Side-chain changes in a nanobody against an Actinomadura DUF3024 protein

A tryptophan projecting from a helix was the landmark of this site on the target, a DUF3024 domain-containing protein from Actinomadura. Further along that helix lay a phenylalanine and several glutamates, and beside it ran strands bearing aromatic residues and arginines.

Target sequence: MGQTSLIRYRVRRAVQHRYLEWRALRNRDIVMAHLDALVPPLERRGWRCVKTYEPDVVPVRVPLLRIYGADIAMTLCVLAVPYGLWSYYEAARGRDAWFCPCGDAEWAAETVDEFLRERSSTR

Starting nanobody sequence: QLQLQESGPGLVKPSETLSLTCTVSGGSVKLPIYQWGWIRQPPGKGLEWIGHIDYSGNPDYNPSLENRVTISVDTSKNQFSLKLSSVTAADTAVYYCARGRSTDDGDLDVMVRGQGTLVTVSS

Structure prediction before any mutation:
């Protein structure tokens, strides 16, 4: 399960991820709605959000939500997961990583808030 | 800042149940991005994964231990625990609680662990 599964997961995940990105591009309205829903609770917690949803961004890619604090930033996208569901993924780090389920934007914003505050190492 | 601290008896008699608690501070056990687990290192041997539990309380155990292990989470105390029944001298090890990042296939990528606590199984 451990090391061998991790190696096979990374290879499969790279291929699977491109397919999931393709599905997100075919469902832009749903994807953008989940990203939009995350903005108010993030702003209430003091994060600045910048939407990069426009299809004329080259190369064409899934909608992105960039989230900024004083000395830290992250980028989220929304990708399809099994059973007709959607999840937030951390984008633009050399590989995407699953972050949390879509559907409860307050819970997702709490998760982003805790993650970013922990990752800020500046005194 | 995130801290994980193991607690529990350092000496357990053969055939009894080893019981450990991990207290989490500076982070929350109920957020979906993380999973919480236990690993151990018997004297002179490598690390052995025991199991982990996700935010919703669904565990995943090492098959070699699964009939003796229970991992649980107490969100009200921000703690998670390990119970390993019917212990023998082979269960003597340094036990670590750990936080890993959730993946969409259920593997645990350990990013933070506690300092460890030695548990000795002896008469």
């Amino acid at each position: 399960m451990g090391q061998t599964s991790l190696i096979r997961y990374r290879v499969r995940r790279a291929v699977q991820h491109r397919y999931l990105e393709w599905r997100a591009l075919r469902n832009r309205d749903i994807v953008m709605a989940h990203l939009d829903a995350l903005v108010p609770p993030l702003e209430r917690r003091g994060w600045r959000c910048v939407k990069t949803y426009e299809p004329d961004v080259v190369p064409v890619r899934v909608p992105l939500l960039r989230i900024y604090g004083a000395d830290i930033a992250m980028t989220l996208c929304v990708l399809a997961v099994p059973y007709g569901l959607w999840s937030y993924y951390e984008a633009a780090r050399g590989r995407d990583a699953w972050f949390c389920p879509c559907g409860d934007a307050e819970w997702a914003a709490e998760t982003v808030d805790e993650f970013l505050r922990e990752r800020s190492s500046t005194r | 800042q995130l801290q994980l601290q193991e607690s529990g008896p350092g000496l357990v008699k053969p055939s009894e149940t080893l019981s450990l608690t991990c207290t989490v501070s500076g982070g929350s056990v109920k957020l979906p991005i993380y999973q919480w687990g236990w690993i151990r290192q018997p004297p002179g041997k490598g690390l052995e994964w025991i199991g982990h539990i996700d935010y919703s309380g669904n565990p995943d155990y090492n098959p070699s231990l699964e009939n003796r292990v229970t991992i649980s989470v107490d969100t009200s105390k921000n703690q998670f625990s390990l119970k390993l029944s019917s212990v023998t001298a082979a269960d003597t090890a340094v036990y670590y609680c750990a936080r890993g990042r959730s993946t969409d296939d259920g593997d645990l990528d350990v990013m933070v662990r506690g300092q460890g606590t030695l548990v000795t199984v002896s008469s």

All structures here were computed, and each outcome reports how a prediction of the complex was rated, with nothing measured. Numbering runs sequentially along each chain and follows no antibody scheme.

In the starting model, that tryptophan, target W107, met binder P32 from CDR1 and Y55 from CDR2, while the CDR3 arginines R99 and R101 paired with target E118 and E90. Each variant made one change to the incumbent, the best design up to that point, and was compared with it.

1. L31N, in CDR1, was far inferior by the score. The leucine had rested against E110, T111 and E114 on the target helix, and with asparagine the binder could not be placed reliably. Glutamate has a hydrocarbon stem beneath its charge, so even an acidic surface can support nonpolar packing. A shorter, polar amide probably covered that surface poorly. The starting design remained the incumbent.

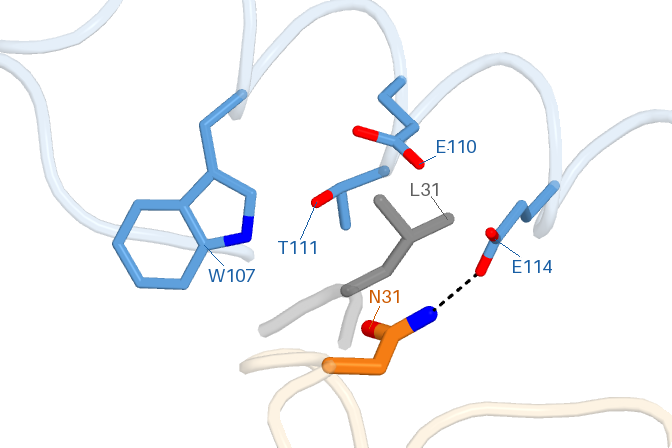
The L31N change, with the old side chain in gray, the new one in orange, and target W107, E110, T111 and E114 in blue. In every panel, a dashed line is a polar contact in that particular model; only those that persist from model to model count as bonds in the text.

2. The calculation strongly disfavored P32L, at the next CDR1 position. Proline had nestled among target C100, P101, W107 and T111, where a strand meets the helix, whereas the leucine variant had no dependable docking. Leucine is also nonpolar, but it reaches further and lacks the ring that restrains the backbone, so either fit or loop shape may have suffered. Proline stayed.

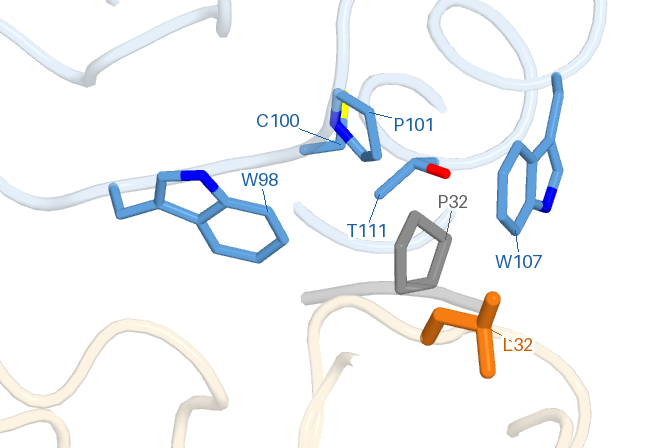
An overlay of P32L among target W98, C100, P101, W107 and T111.

3. K30M left the modelled interface about as good as before. This CDR1 lysine had only grazed target W107, and methionine did the same, although the binder shifted its pose. With so little contact, a nonpolar side chain presumably had little to gain over a charged one. The change was not carried forward.

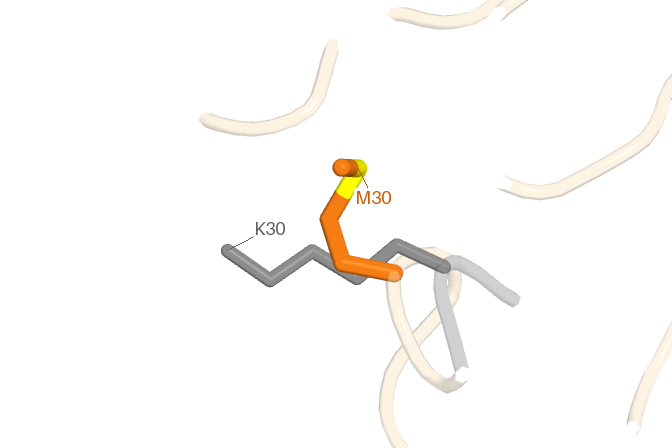
The K30M change, with no target residue near enough to be drawn.

4. With Y55N in CDR2, the modelled interface deteriorated sharply. The tyrosine had lain against target W107, and the asparagine variant yielded no trustworthy arrangement of the two chains. A tryptophan offers a broad surface to another aromatic ring, which a small amide probably could not match. The incumbent kept its tyrosine.

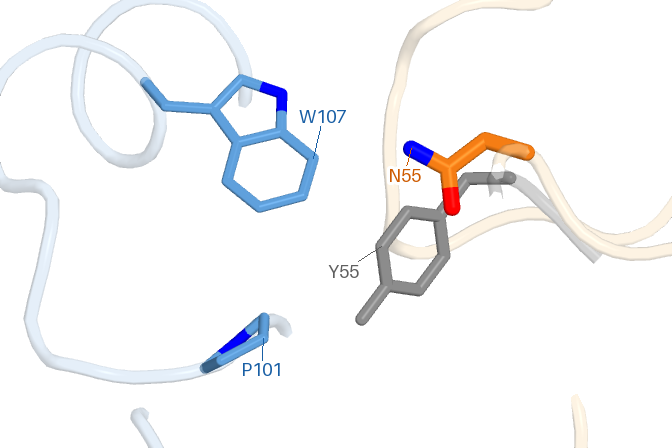
An overlay of Y55N beside target P101 and W107.

5. S102I, in CDR3, was superior by the score and became the incumbent. Serine had made only glancing contact with target W98, and isoleucine merely brushed target V11 and A97. The pose shifted, however: binder S28 gained a hydrogen bond to target E114, and framework L47 came to rest on target I7. Binder R101 also moved near target R119, a potentially repulsive pairing. The light contacts of isoleucine itself did not explain the gain. Its branched side chain favors an extended backbone and may have helped seat the loop along the target strand.

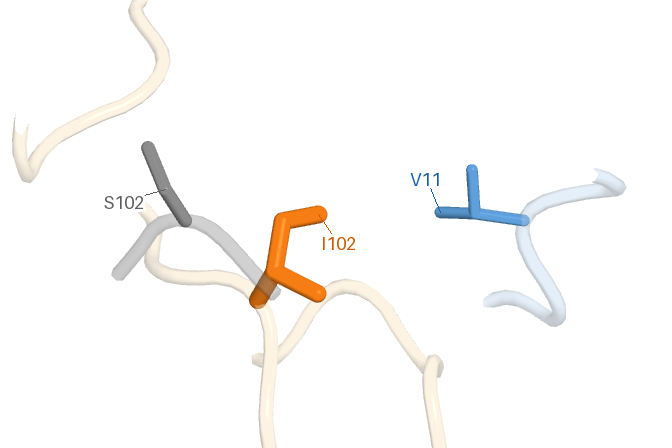
An overlay of S102I near target V11.

6. R99F, also in CDR3, was heavily disfavored by the calculation. Arginine had formed a salt bridge with target E118, and with phenylalanine the binder's position became uncertain. An aromatic ring supplies bulk but neither charge nor hydrogen-bond donors, so it likely left the glutamate without a suitable partner. Arginine was retained.

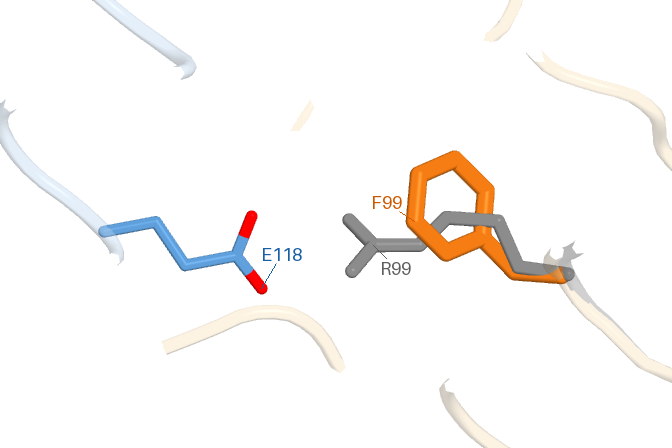
An overlay of R99F opposite target E118.

7. The calculation rated G106E about level with the incumbent. This CDR3 glycine had shared a backbone-to-backbone hydrogen bond with target V11. Glutamate preserved the bond and added packing against target V11 and R13, while binder R101 no longer sat close to target R119. These apparent gains brought no clear advantage, perhaps because the position contributed mainly through its backbone. Glycine stayed.

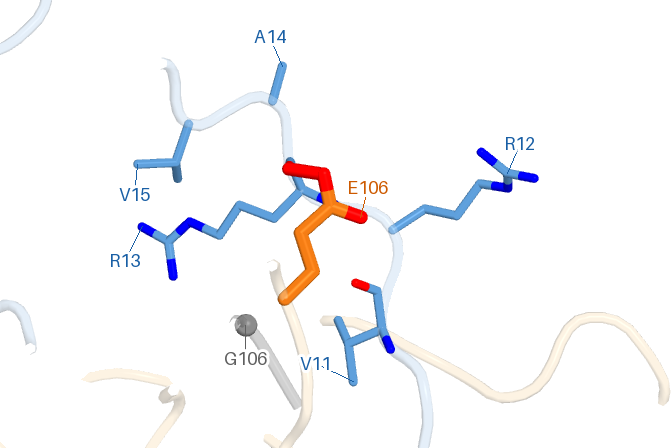
The G106E change alongside target V11, R12, R13, A14 and V15.

8. P32A made the modelled interface deteriorate severely. In the incumbent, proline touched target W98, C100, P101, W107 and T111, but no reliable complex emerged with alanine. Since a smaller nonpolar residue had now fared badly along with the larger leucine, excess bulk could not be the whole explanation. The ring's particular shape or stiffness seemed to matter, and the change was dropped.

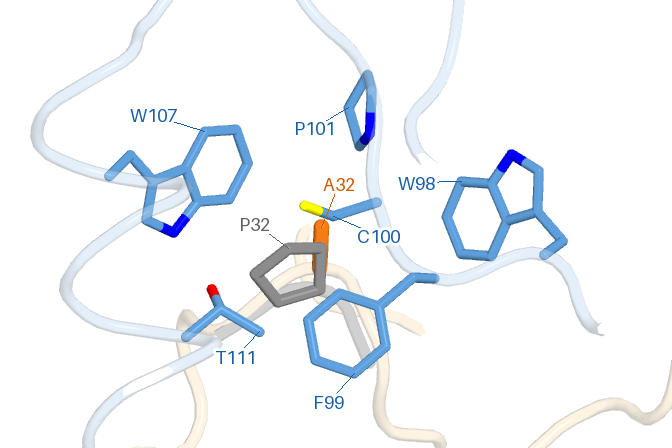
The P32A change amid target W98, F99, C100, P101, W107 and T111.

9. By the score, D109W in CDR3 was greatly inferior. Aspartate had hydrogen-bonded to target S5 and lain against target R8, forming a salt bridge with it. The tryptophan variant could not be docked with confidence. Removing the charge and inserting a large ring probably disrupted a compact polar arrangement near the target's N-terminus. The incumbent stood.

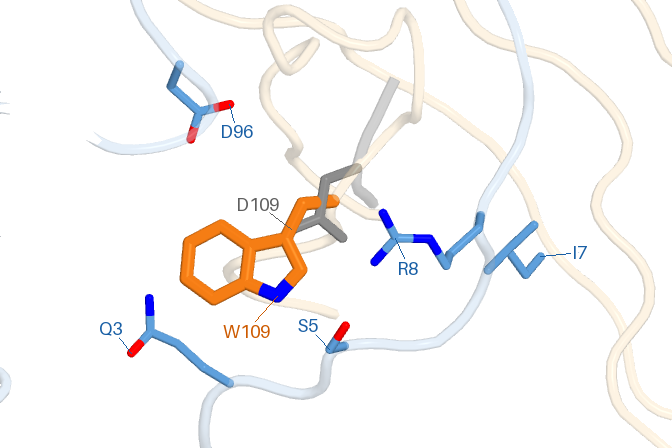
The D109W change with target Q3, S5, I7, R8 and D96.

10. R99K was strongly disfavored by the calculation. Lysine kept the positive charge that arginine had brought to its salt bridge with target E118, yet the prediction settled on no convincing pose. Taken with the phenylalanine result, this suggested that the site needed arginine's reach or its flat guanidinium group, which can donate hydrogen bonds to both oxygens of a carboxylate. Arginine again stayed.

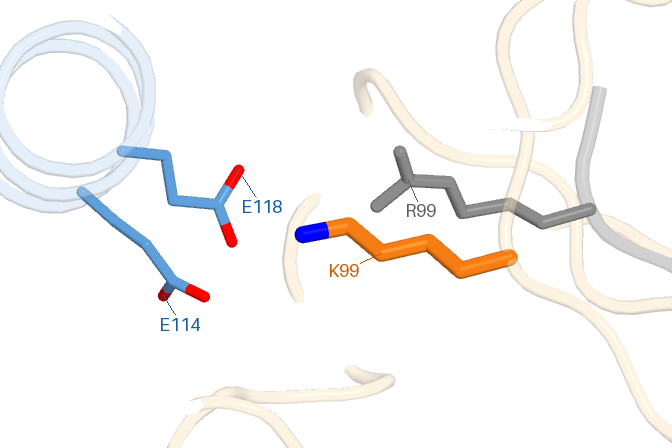
The R99K change near target E114 and E118.

11. Y55L proved far inferior by the score. The incumbent's tyrosine leaned on target W98, P101 and W107, whereas leucine left the binding geometry unresolved. A nonpolar replacement had thus served no better as a substitute than polar asparagine. Hydrophobicity alone appeared insufficient on a patch built from rings, and tyrosine was kept.

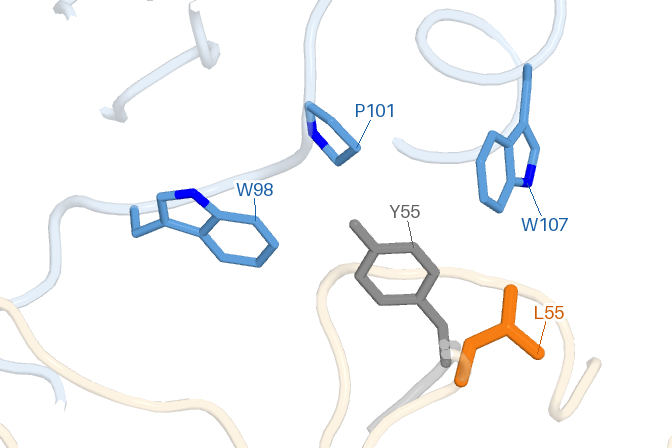
The Y55L change facing target W98, P101 and W107.

12. The modelled interface deteriorated with D109E. Glutamate kept the packing and salt bridge with target R8 and also touched target L6, but the hydrogen bond to target S5 disappeared. Elsewhere, binder I39 and L47 lost contact with target I7, as did binder M111 with target T4. The extra methylene may have nudged this stretch of the target away from the binder. The setback was milder than with tryptophan, suggesting that both charge and length counted. Aspartate remained.

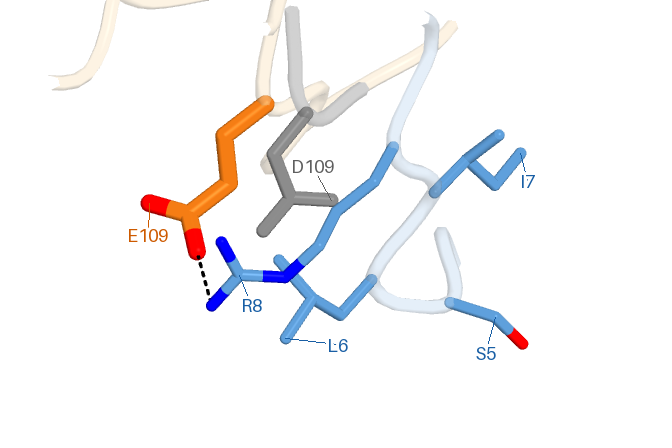
The D109E change beside target S5, L6, I7 and R8.

13. The calculation disfavored P32G by a wide margin. Glycine had no side chain to offer target W98, C100, P101, W107 and T111, where proline had sat, and the binder found no well-defined placement. As the most flexible residue, glycine plausibly cost the loop its restraint as well as its packing. It was not adopted.

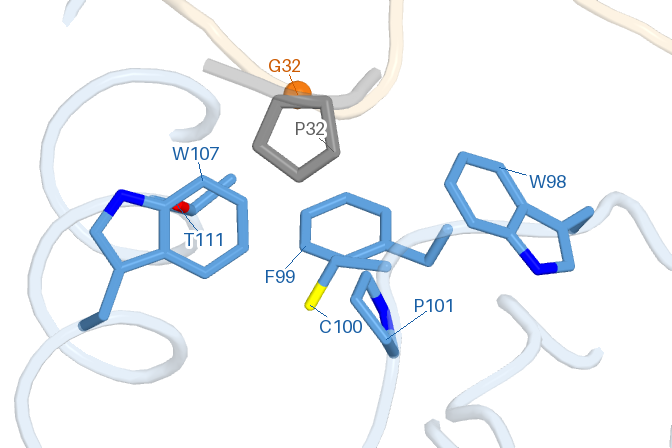
The P32G change with target W98, F99, C100, P101, W107 and T111.

14. Y55V was much inferior to the incumbent by the score. The tyrosine's contacts with target W98, P101 and W107 gave way to a model too uncertain to interpret. Valine is short and branched, and probably could not span that patch. Asparagine, leucine and valine together pointed to a need for a broad aromatic side chain, though none separated the ring's role from the hydroxyl's. Tyrosine held its place.

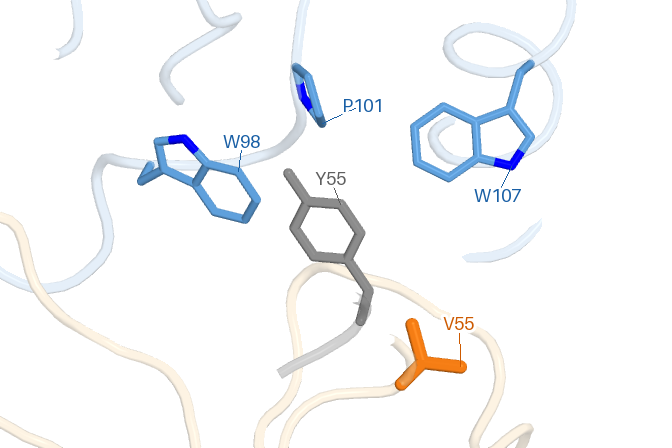
The Y55V change next to target W98, P101 and W107.

15. With I33P in CDR1, the modelled interface improved greatly, and this variant became the incumbent. Isoleucine had contacted target F99, T111 and F115, and proline kept only the phenylalanines. Around it, binder Y34 gained packing on target F115, framework I39 on target Y9, and binder R101 on target A97. Binder S28 gave up its hydrogen bonding to target E114, and binder K30 lost a salt bridge that it had made with target E110 in the previous incumbent. Consecutive prolines may have stiffened CDR1 in a shape suited to the aromatic surface, with better packing outweighing the lost polar contacts.

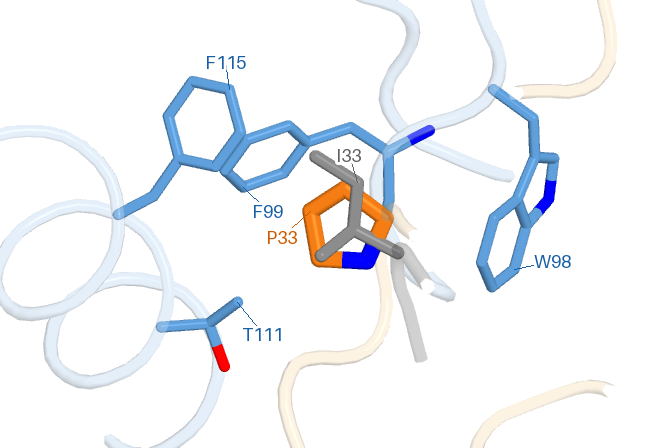
The I33P change among target W98, F99, T111 and F115.

16. P32E was sharply disfavored by the calculation. Proline now sat against target W107 and T111 on the helix. Glutamate instead lay against target W98 and C100 on the strand, and binder Y55 lost its contact with W98. A charge probably suited this largely nonpolar spot poorly, but the feature shared with leucine, alanine and glycine was loss of the proline ring. The incumbent was unchanged.

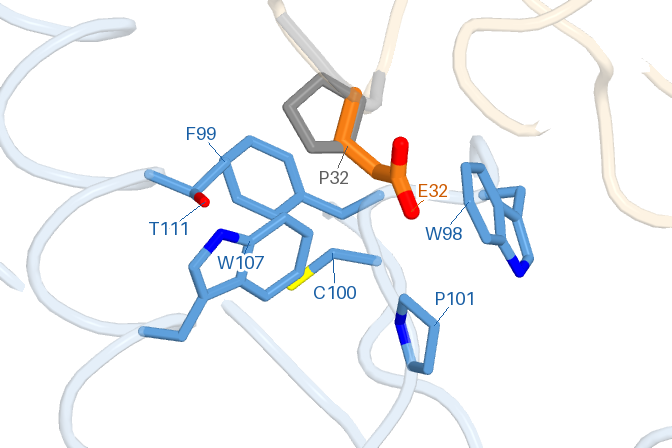
The P32E change near target W98, F99, C100, P101, W107 and T111.

The best design overall carried S102I and I33P. It was far superior to the start by the score, and its interface was predicted with confidence.

Final nanobody sequence: QLQLQESGPGLVKPSETLSLTCTVSGGSVKLPPYQWGWIRQPPGKGLEWIGHIDYSGNPDYNPSLENRVTISVDTSKNQFSLKLSSVTAADTAVYYCARGRITDDGDLDVMVRGQGTLVTVSS

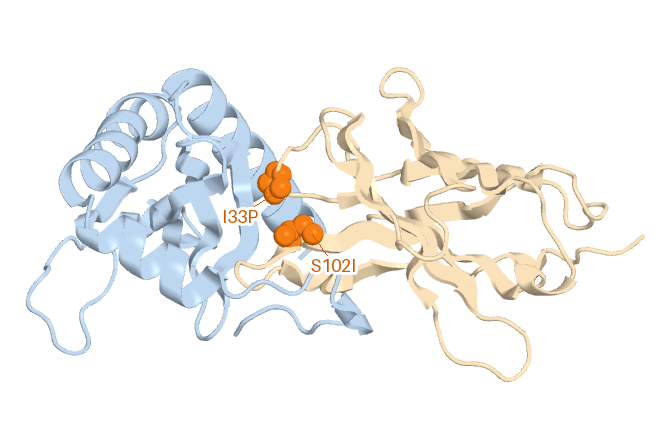
The whole final complex, with the target in pale blue, the binder in pale orange, and the side chains changed by I33P and S102I as orange spheres.

On the target's helix and neighboring aromatic patch, the predictions favored closely fitted packing: binder L31 against target E114, prolines at 32 and 33 against target W107, T111, F99 and F115, and an aromatic Y55 across target W98 and W107. In CDR3 they favored isoleucine at 102, arginine at 99 for target E118, and a short aspartate at 109 for target S5 and R8.

The final model also held contacts that no variant tested directly. Framework I39, L47 and W49 covered target I7, Y9 and V11, and the CDR3 backbone hydrogen-bonded to the target's strands. Binder D60, D105 and D107 formed salt bridges with the arginines at target positions 10, 12 and 95, and binder R101 paired with target E90.

The predictions argued against a small polar residue at binder position 31, loss of the ring at 32 or 55, and bulky aromatics at 99 or 109. Even charge-preserving replacements at those last two positions weakened predicted binding, while methionine at 30 and glutamate at 106 offered no clear benefit.